Client: What surface of the target does this nanobody cover?

Consultant: A mostly helical, largely nonpolar patch, with a short loop between the helices, on a DUF7273 domain-containing protein from Caudoviricetes. Every structure and change in binding here is predicted, not measured.

Client: The target sequence is: MSYLTPTEHDQRWDLSSELWTVSEELAIDGKPCNAEACAQLAIAVKNGEANILLAQGLLGHYENMIGA

The starting nanobody is: DVQLVESGGGLVNPGGSLRLSCAASGRTSSIIITGWFRQAPGKEREFVVAILRSGKTEDAVSLEGRFTISRDNAKNTVYLQINSLRPEDTAVYYCASTGPPDFSSWNLEEYMAYWGQGTLVTVSS

The two are predicted to dock like this:
Amino acid sequence: MSYLTPTEHDQRWDLSSELWTVSEELAIDGKPCNAEACAQLAIAVKNGEANILLAQGLLGHYENMIGA
Amino acid sequence: DVQLVESGGGLVNPGGSLRLSCAASGRTSSIIITGWFRQAPGKEREFVVAILRSGKTEDAVSLEGRFTISRDNAKNTVYLQINSLRPEDTAVYYCASTGPPDFSSWNLEEYMAYWGQGTLVTVSS
Repeated sequence: MSYLTPTEHDQRWDLSSELWTVSEELAIDGKPCNAEACAQLAIAVKNGEANILLAQGLLGHYENMIGA
Repeated sequence: DVQLVESGGGLVNPGGSLRLSCAASGRTSSIIITGWFRQAPGKEREFVVAILRSGKTEDAVSLEGRFTISRDNAKNTVYLQINSLRPEDTAVYYCASTGPPDFSSWNLEEYMAYWGQGTLVTVSS
């Protein structure tokens, strides 16, 4: 994807930021493989490579893993 | 594994409404996203609408809100309400769901691990 609308750009930046926060929390929680996967998703979201709805679903999945 | 069975398709008049059902069985607690796709004759399959485990929903912008997804967790069933039916809505409608999370693809349709057999909706012209 070589072009993003202003609204999509804002959505991707917000979602990427949330994914980075969750990645850091997973690393602190002793789940480094999941932390790396979540960080790679954050990058793909920001770059326009990952589907936003899929990334939102996976964000929820990773959030539920913290403390588990 | 997850099994999905669609039902509710049939012949309807333009301007009418129809509700499709997608009954899920098996290891349904692992589902993160359930979605509806459709394939009209001679066309590629396309995304219609999906619902996240959280309850958040999103539809294809081109369908202008005529397609609504909902879920009944007690029945492990997801519904597709189709309103203001048009002849161009004629298609086989598929229910699909995610499997265990992985990074095999970042495309929603390709990420879907389980697919129903499809149910045909025909809108008379």

Numbering runs sequentially along each chain, without an antibody scheme. Each step alters the binder's best design so far, the parent. Explain what Phe103 to Val with Trp106 to Gln does to binding. In CDR3, Phe103 touches target Ala37 and Tyr62; Trp106 touches Ala44 and Ala50 and makes a backbone hydrogen bond with Asn51.

Consultant: It is predicted to impair binding. No reliable pose emerges, perhaps because two large nonpolar surfaces shrink.

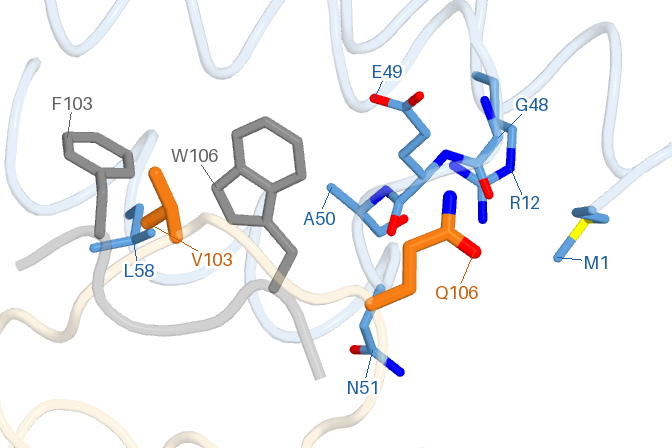
Phe103 to Val and Trp106 to Gln on the parent's pose near target Ala50, Asn51 and Leu58, with old side chains gray, new ones orange and target residues blue. Only one of the repeated predictions is pictured each time, with dashes for its possible hydrogen bonds; the text counts only contacts that most of the models share.

Client: Does Trp106 to Lys alone, at that same loop contact, bring stronger binding?

Consultant: No, predicted binding weakens, and placement is uncertain. A flexible, charged chain probably replaces the ring poorly.

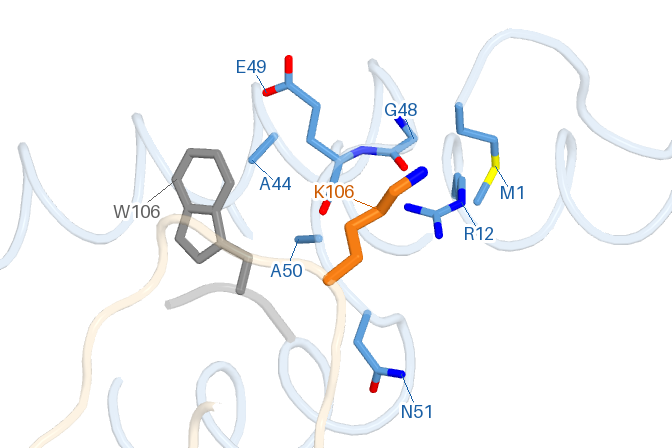
Trp106 to Lys on the parent's pose, near target Ala44 and Ala50.

Client: In CDR2, Leu52 touches target Leu53, Gln56 and Gly57, and Glu58 touches Leu53. What consequence do Leu52 to Arg and Glu58 to Phe have?

Consultant: Predicted binding becomes much weaker, with no dependable pose. Burying arginine's charge could be costly, though either substitution may be responsible.

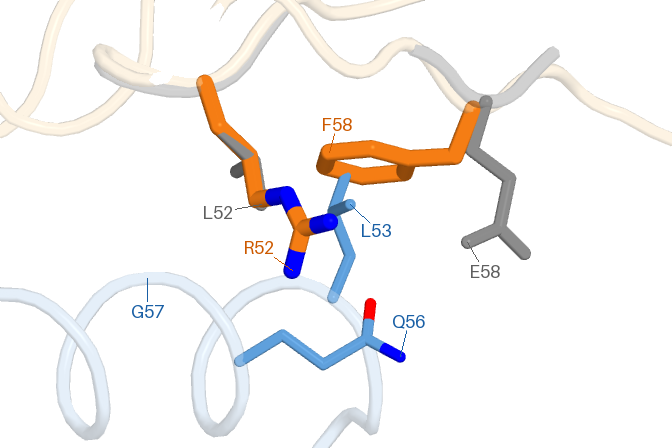
Leu52 to Arg and Glu58 to Phe on the parent's pose, near target Leu53 and Gln56.

Client: Explain what Phe103 to Leu with Trp106 to Tyr does, replacing the rings against target Ala37 and Ala44.

Consultant: It greatly enhances predicted binding, and both carry forward. Leu103 keeps target Ala37 and trades Tyr62 for Leu41. Tyr106 keeps tryptophan's contacts and adds Leu41 and Glu49. Binder Ile32 shifts from target His61 to Leu58. The smaller pair may fit better around Leu41.

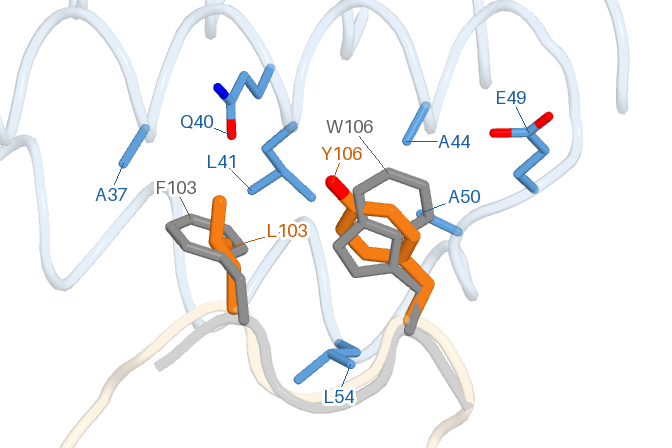
Phe103 to Leu and Trp106 to Tyr, near target Ala37, Leu41 and Glu49.

Client: Leu52 lies against target Leu53, Gln56 and Gly57, and Leu103 against Ala37 and Leu41. Do Leu52 to Val and Leu103 to Val strengthen binding?

Consultant: No, modelled binding weakens sharply. Val52 loses target Gln56, Val103 only grazes Ala37, and binder Lys56 loses its hydrogen bond to Gln56. Valine seems too short at one or both sites.

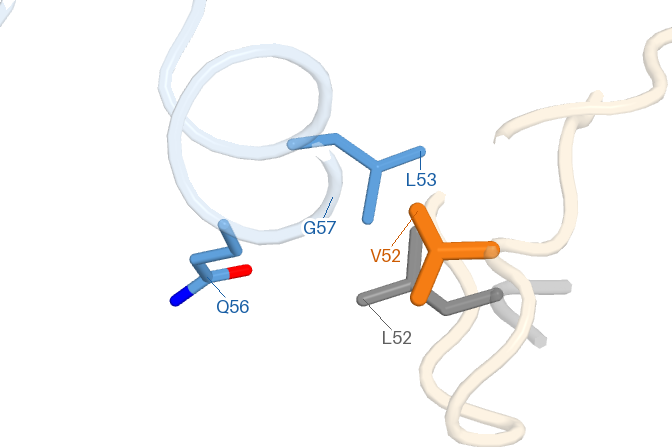
Leu52 to Val, near target Leu53, Gln56 and Gly57.

Client: Arg53 in CDR2 just brushes target Asn64. What follows from Arg53 to Lys?

Consultant: Computed binding becomes weaker. Lys53 finds no lasting contact, and binder Lys56 again loses its hydrogen bond. Arginine may help position the loop.

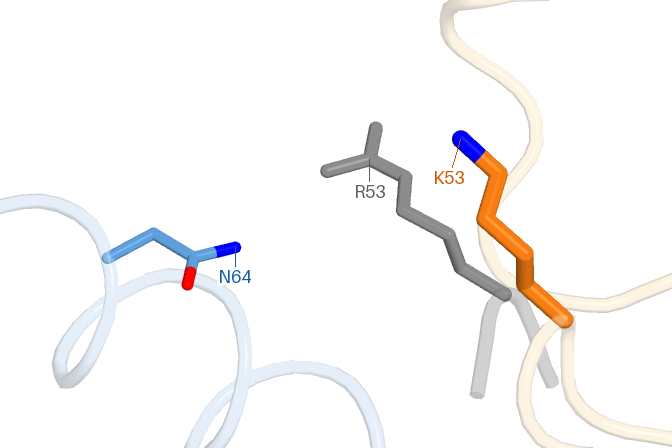
Arg53 to Lys, near target Asn64.

Client: Ile32 in CDR1 touches target Gly57 and Leu58, and Leu108 in CDR3 touches Asn51. Explain the effect of Ile32 to His with Leu108 to Gln.

Consultant: It severely impairs predicted binding and leaves the pose unresolved. Both sites become more polar, which may spoil their packing.

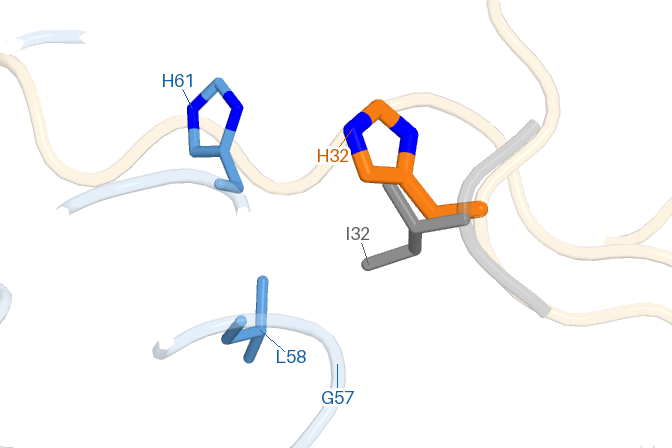
Ile32 to His on the parent's pose, near target Gly57, Leu58 and His61.

Client: Does Ile32 to Asn alone, against the same Gly57 and Leu58, improve binding?

Consultant: No, predicted binding weakens greatly, without a trustworthy pose. An amide there would probably shed water without gaining good hydrogen-bond partners.

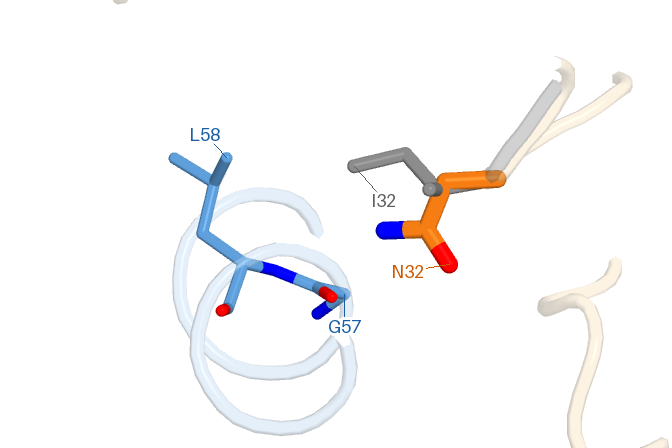
Ile32 to Asn on the parent's pose, near target Gly57 and Leu58.

Client: Tyr106 touches target Leu41, Ala44, Glu49 and Ala50. What consequence does Tyr106 to Phe have?

Consultant: Modelled binding becomes weaker. The backbone bond to Asn51 survives and binder Ile33 gains target Leu53, but the Glu49 contact goes, suggesting that the hydroxyl contributes.

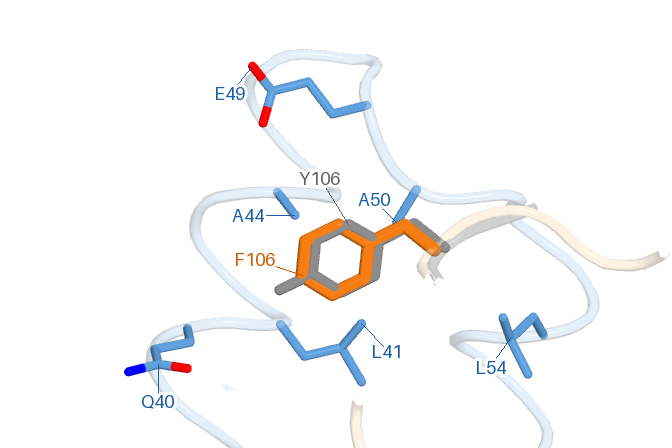
Tyr106 to Phe, near target Leu41, Ala44 and Glu49.

Client: Ile33 in CDR1 touches target Leu54, and Tyr106 spans Leu41 to the loop. Explain what Ile33 to Tyr with Tyr106 to Thr does.

Consultant: It strongly impairs predicted binding, and no clear pose remains. Threonine may lack the reach, or Tyr33 may crowd the helix.

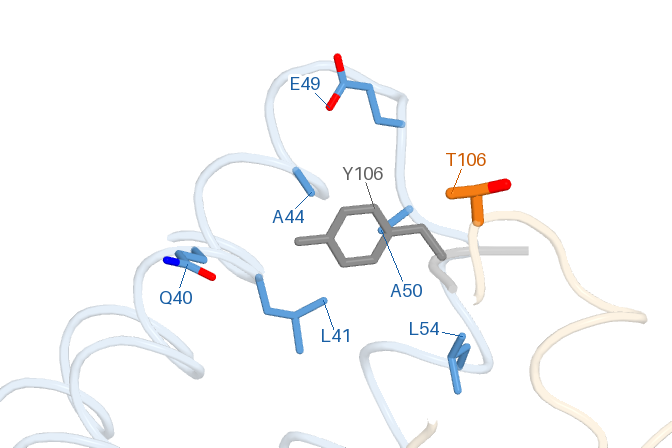
Tyr106 to Thr on the parent's pose, near target Leu41, Ala44 and Ala50.

Client: Do Ile32 to Gln and Leu108 to Tyr, at the contacts with target Leu58 and Asn51 respectively, give stronger binding?

Consultant: No, computed binding falls steeply, with placement uncertain. That fits a dislike of polarity at 32, though Tyr108 could share the blame.

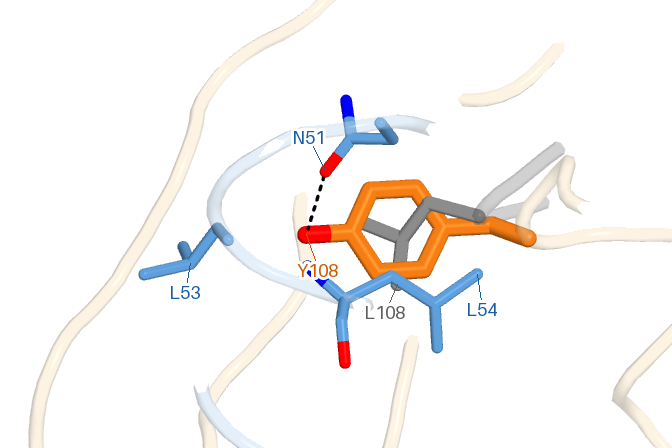
Leu108 to Tyr, near target Asn51, Leu53 and Leu54.

Client: Ile32 touches target Gly57 and Leu58, while Asp102 in CDR3 grazes Leu58. What follows from Ile32 to Leu with Asp102 to Glu?

Consultant: Predicted binding becomes stronger, and both join the parent. Leu32 touches target Leu58 and His61, while Glu102 has no stable contact. Binder Ile33 gains target Leu53, and binder Leu52 loses Gly57. Leucine's branching may suit the helix, but neither substitution is isolated.

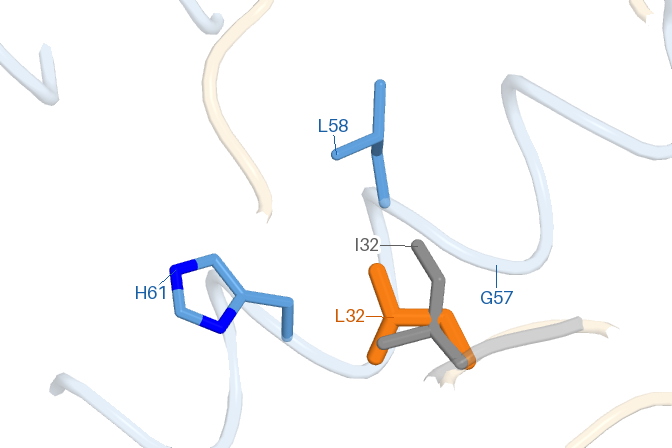
Ile32 to Leu, near target Gly57, Leu58 and His61.

Client: Lys56 in CDR2 hydrogen-bonds to target Gln56, and Pro101 in CDR3 touches His61. Explain the effect of Lys56 to Tyr with Pro101 to Gln.

Consultant: It greatly impairs modelled binding. Tyr56 meets target Leu53 instead, Gln101 has no steady partner, and binder Leu103 loses Ala37, though Pro100 picks up His61. The lost hydrogen bond or a looser CDR3 could explain it.

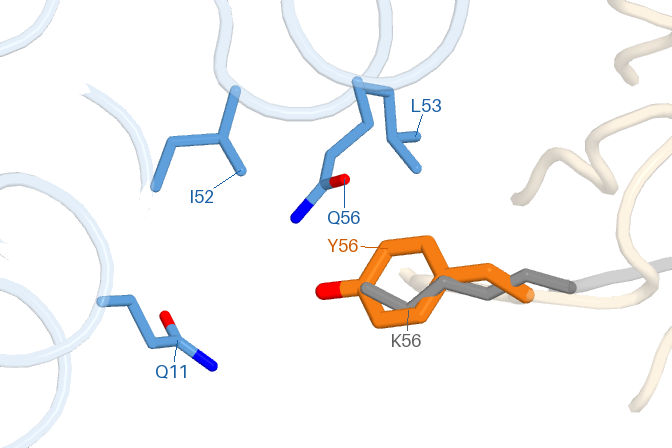
Lys56 to Tyr, near target Leu53 and Gln56.

Client: Binder Ala50 in CDR2 and Asn107 in CDR3 lightly brush target Leu53 and Leu54, respectively. Do Ala50 to Pro and Asn107 to Lys strengthen binding?

Consultant: No, predicted binding weakens drastically, and the pose is unreliable. Such faint contacts explain little; proline may distort the backbone.

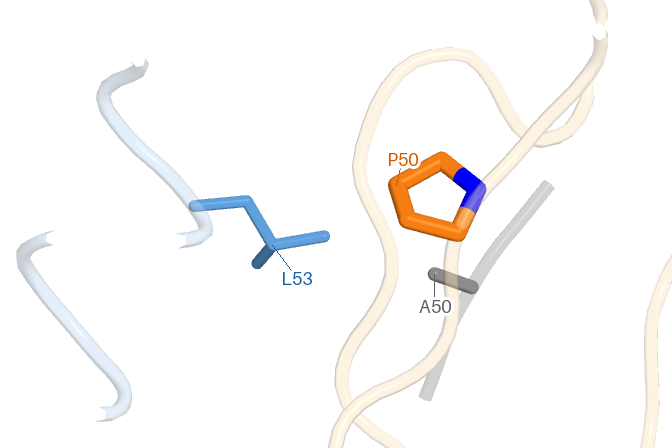
Binder Ala50 to Pro, near target Leu53.

Client: Ile33 now touches target Leu53 and Leu54, and Tyr106 still reaches Glu49. What consequence do Ile33 to Leu and Tyr106 to Phe have?

Consultant: Computed binding becomes weaker. Leu33 loses Leu54, and Phe106 loses Glu49. Phenylalanine alone is unfavorable in the earlier parent, so leucine's share is unclear.

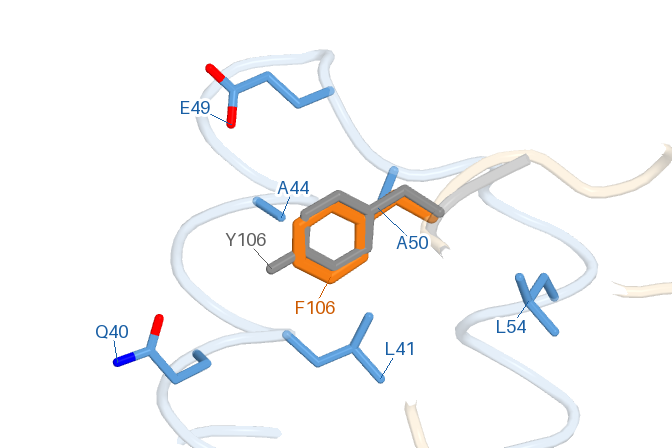
Tyr106 to Phe, near target Leu41, Glu49 and Ala50.

Client: Explain what Tyr106 to Trp does, at the site between target Leu41 and the loop.

Consultant: It impairs predicted binding. Tryptophan keeps all of tyrosine's contacts, including Glu49, but binder Leu103 loses Leu41. The larger ring may crowd its neighbor.

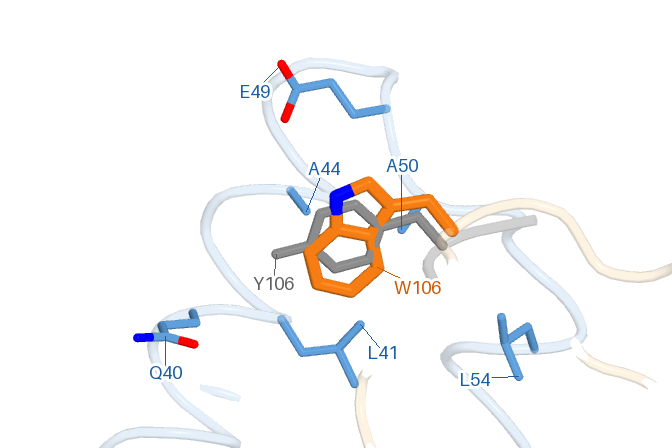
Tyr106 to Trp, near target Leu41, Ala44 and Glu49.

Client: Binder Ala50 skims target Leu53, and Leu108 touches Asn51. Do Ala50 to Gly and Leu108 to Met bring stronger binding?

Consultant: No, modelled binding is far weaker, with no settled pose. Both add flexibility, a possible cause, but their effects cannot be separated.

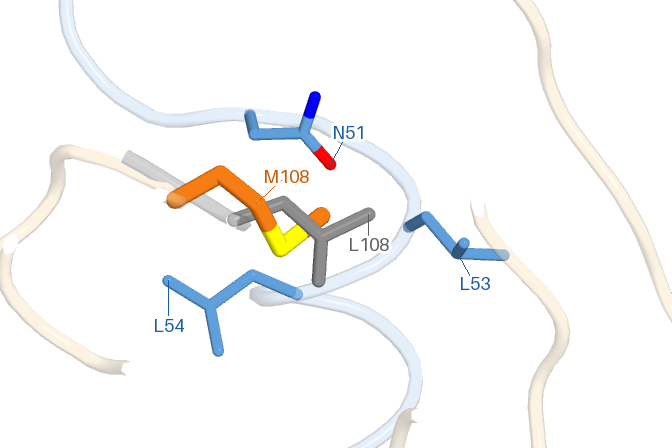
Leu108 to Met, near target Asn51, Leu53 and Leu54.

Client: Binder Glu58 lies against target Leu53. What follows from Glu58 to Ser?

Consultant: Predicted binding becomes stronger, and serine is kept. It touches the same Leu53, so contacts don't explain the gain. Removing a charge beside a nonpolar side chain may help.

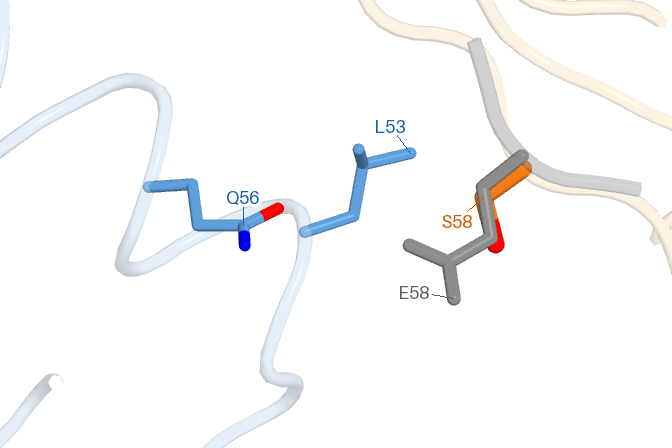
Binder Glu58 to Ser, near target Leu53 and Gln56.

Client: Leu52 touches target Leu53 and Gln56, and Tyr106 covers Leu41, Ala44 and the loop. Explain the effect of Leu52 to Ile with Tyr106 to Asn.

Consultant: It severely impairs predicted binding, leaving no credible pose. Every nonaromatic residue tried at 106 accompanies that result, though isoleucine may contribute.

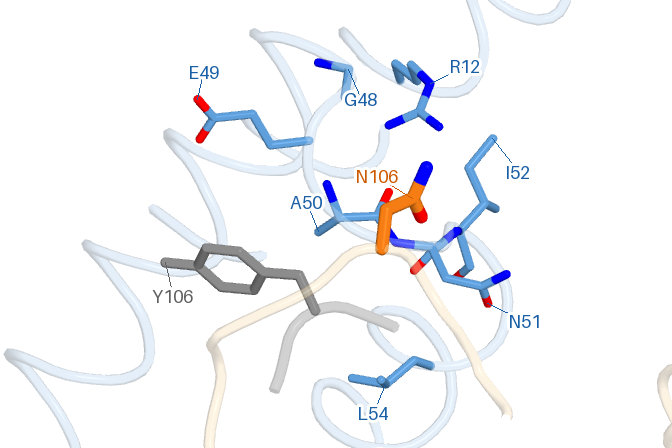
Tyr106 to Asn on the parent's pose, near target Glu49, Ala50 and Asn51.

Client: Which design is best overall?

Consultant: The one carrying Leu32, Ser58, Glu102, Leu103 and Tyr106. It is predicted to bind far better than the start, with a confidently modelled interface.

Its sequence is: DVQLVESGGGLVNPGGSLRLSCAASGRTSSILITGWFRQAPGKEREFVVAILRSGKTSDAVSLEGRFTISRDNAKNTVYLQINSLRPEDTAVYYCASTGPPELSSYNLEEYMAYWGQGTLVTVSS

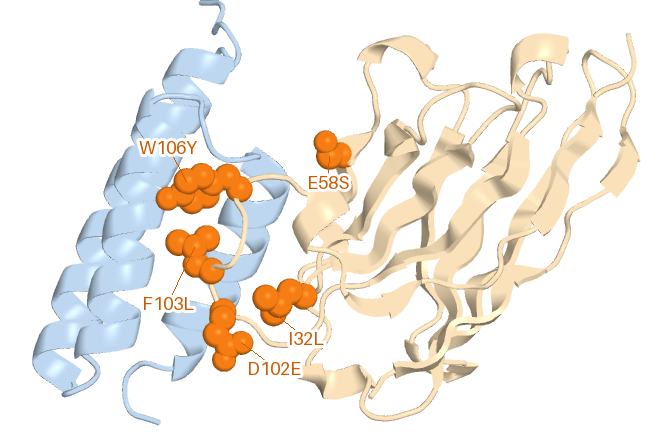
The final complex, with target pale blue, binder pale orange and side chains that differ from the start as orange spheres.

Client: What does this target want from a binder?

Consultant: The predictions favor an aromatic ring at binder position 106, preferably tyrosine, covering target Leu41, Ala44, Glu49 and Ala50 while its backbone bonds to Asn51. Beside it, they favor leucine at 103 against Ala37 and Leu41.

Along the other helix, they favor nonpolar packing: binder Leu32 on target Leu58 and His61, Ile33 and Leu52 on Leu53, Pro101 on His61, and Leu108 and Tyr111 on Leu54. Serine beats glutamate at binder 58, and arginine beats lysine at binder 53.

They disfavor polar residues at 32 and nonaromatic ones at 106. Valine at 52 or 103, and replacements of binder Ala50 or Leu108, also look risky, although that evidence comes only from paired substitutions.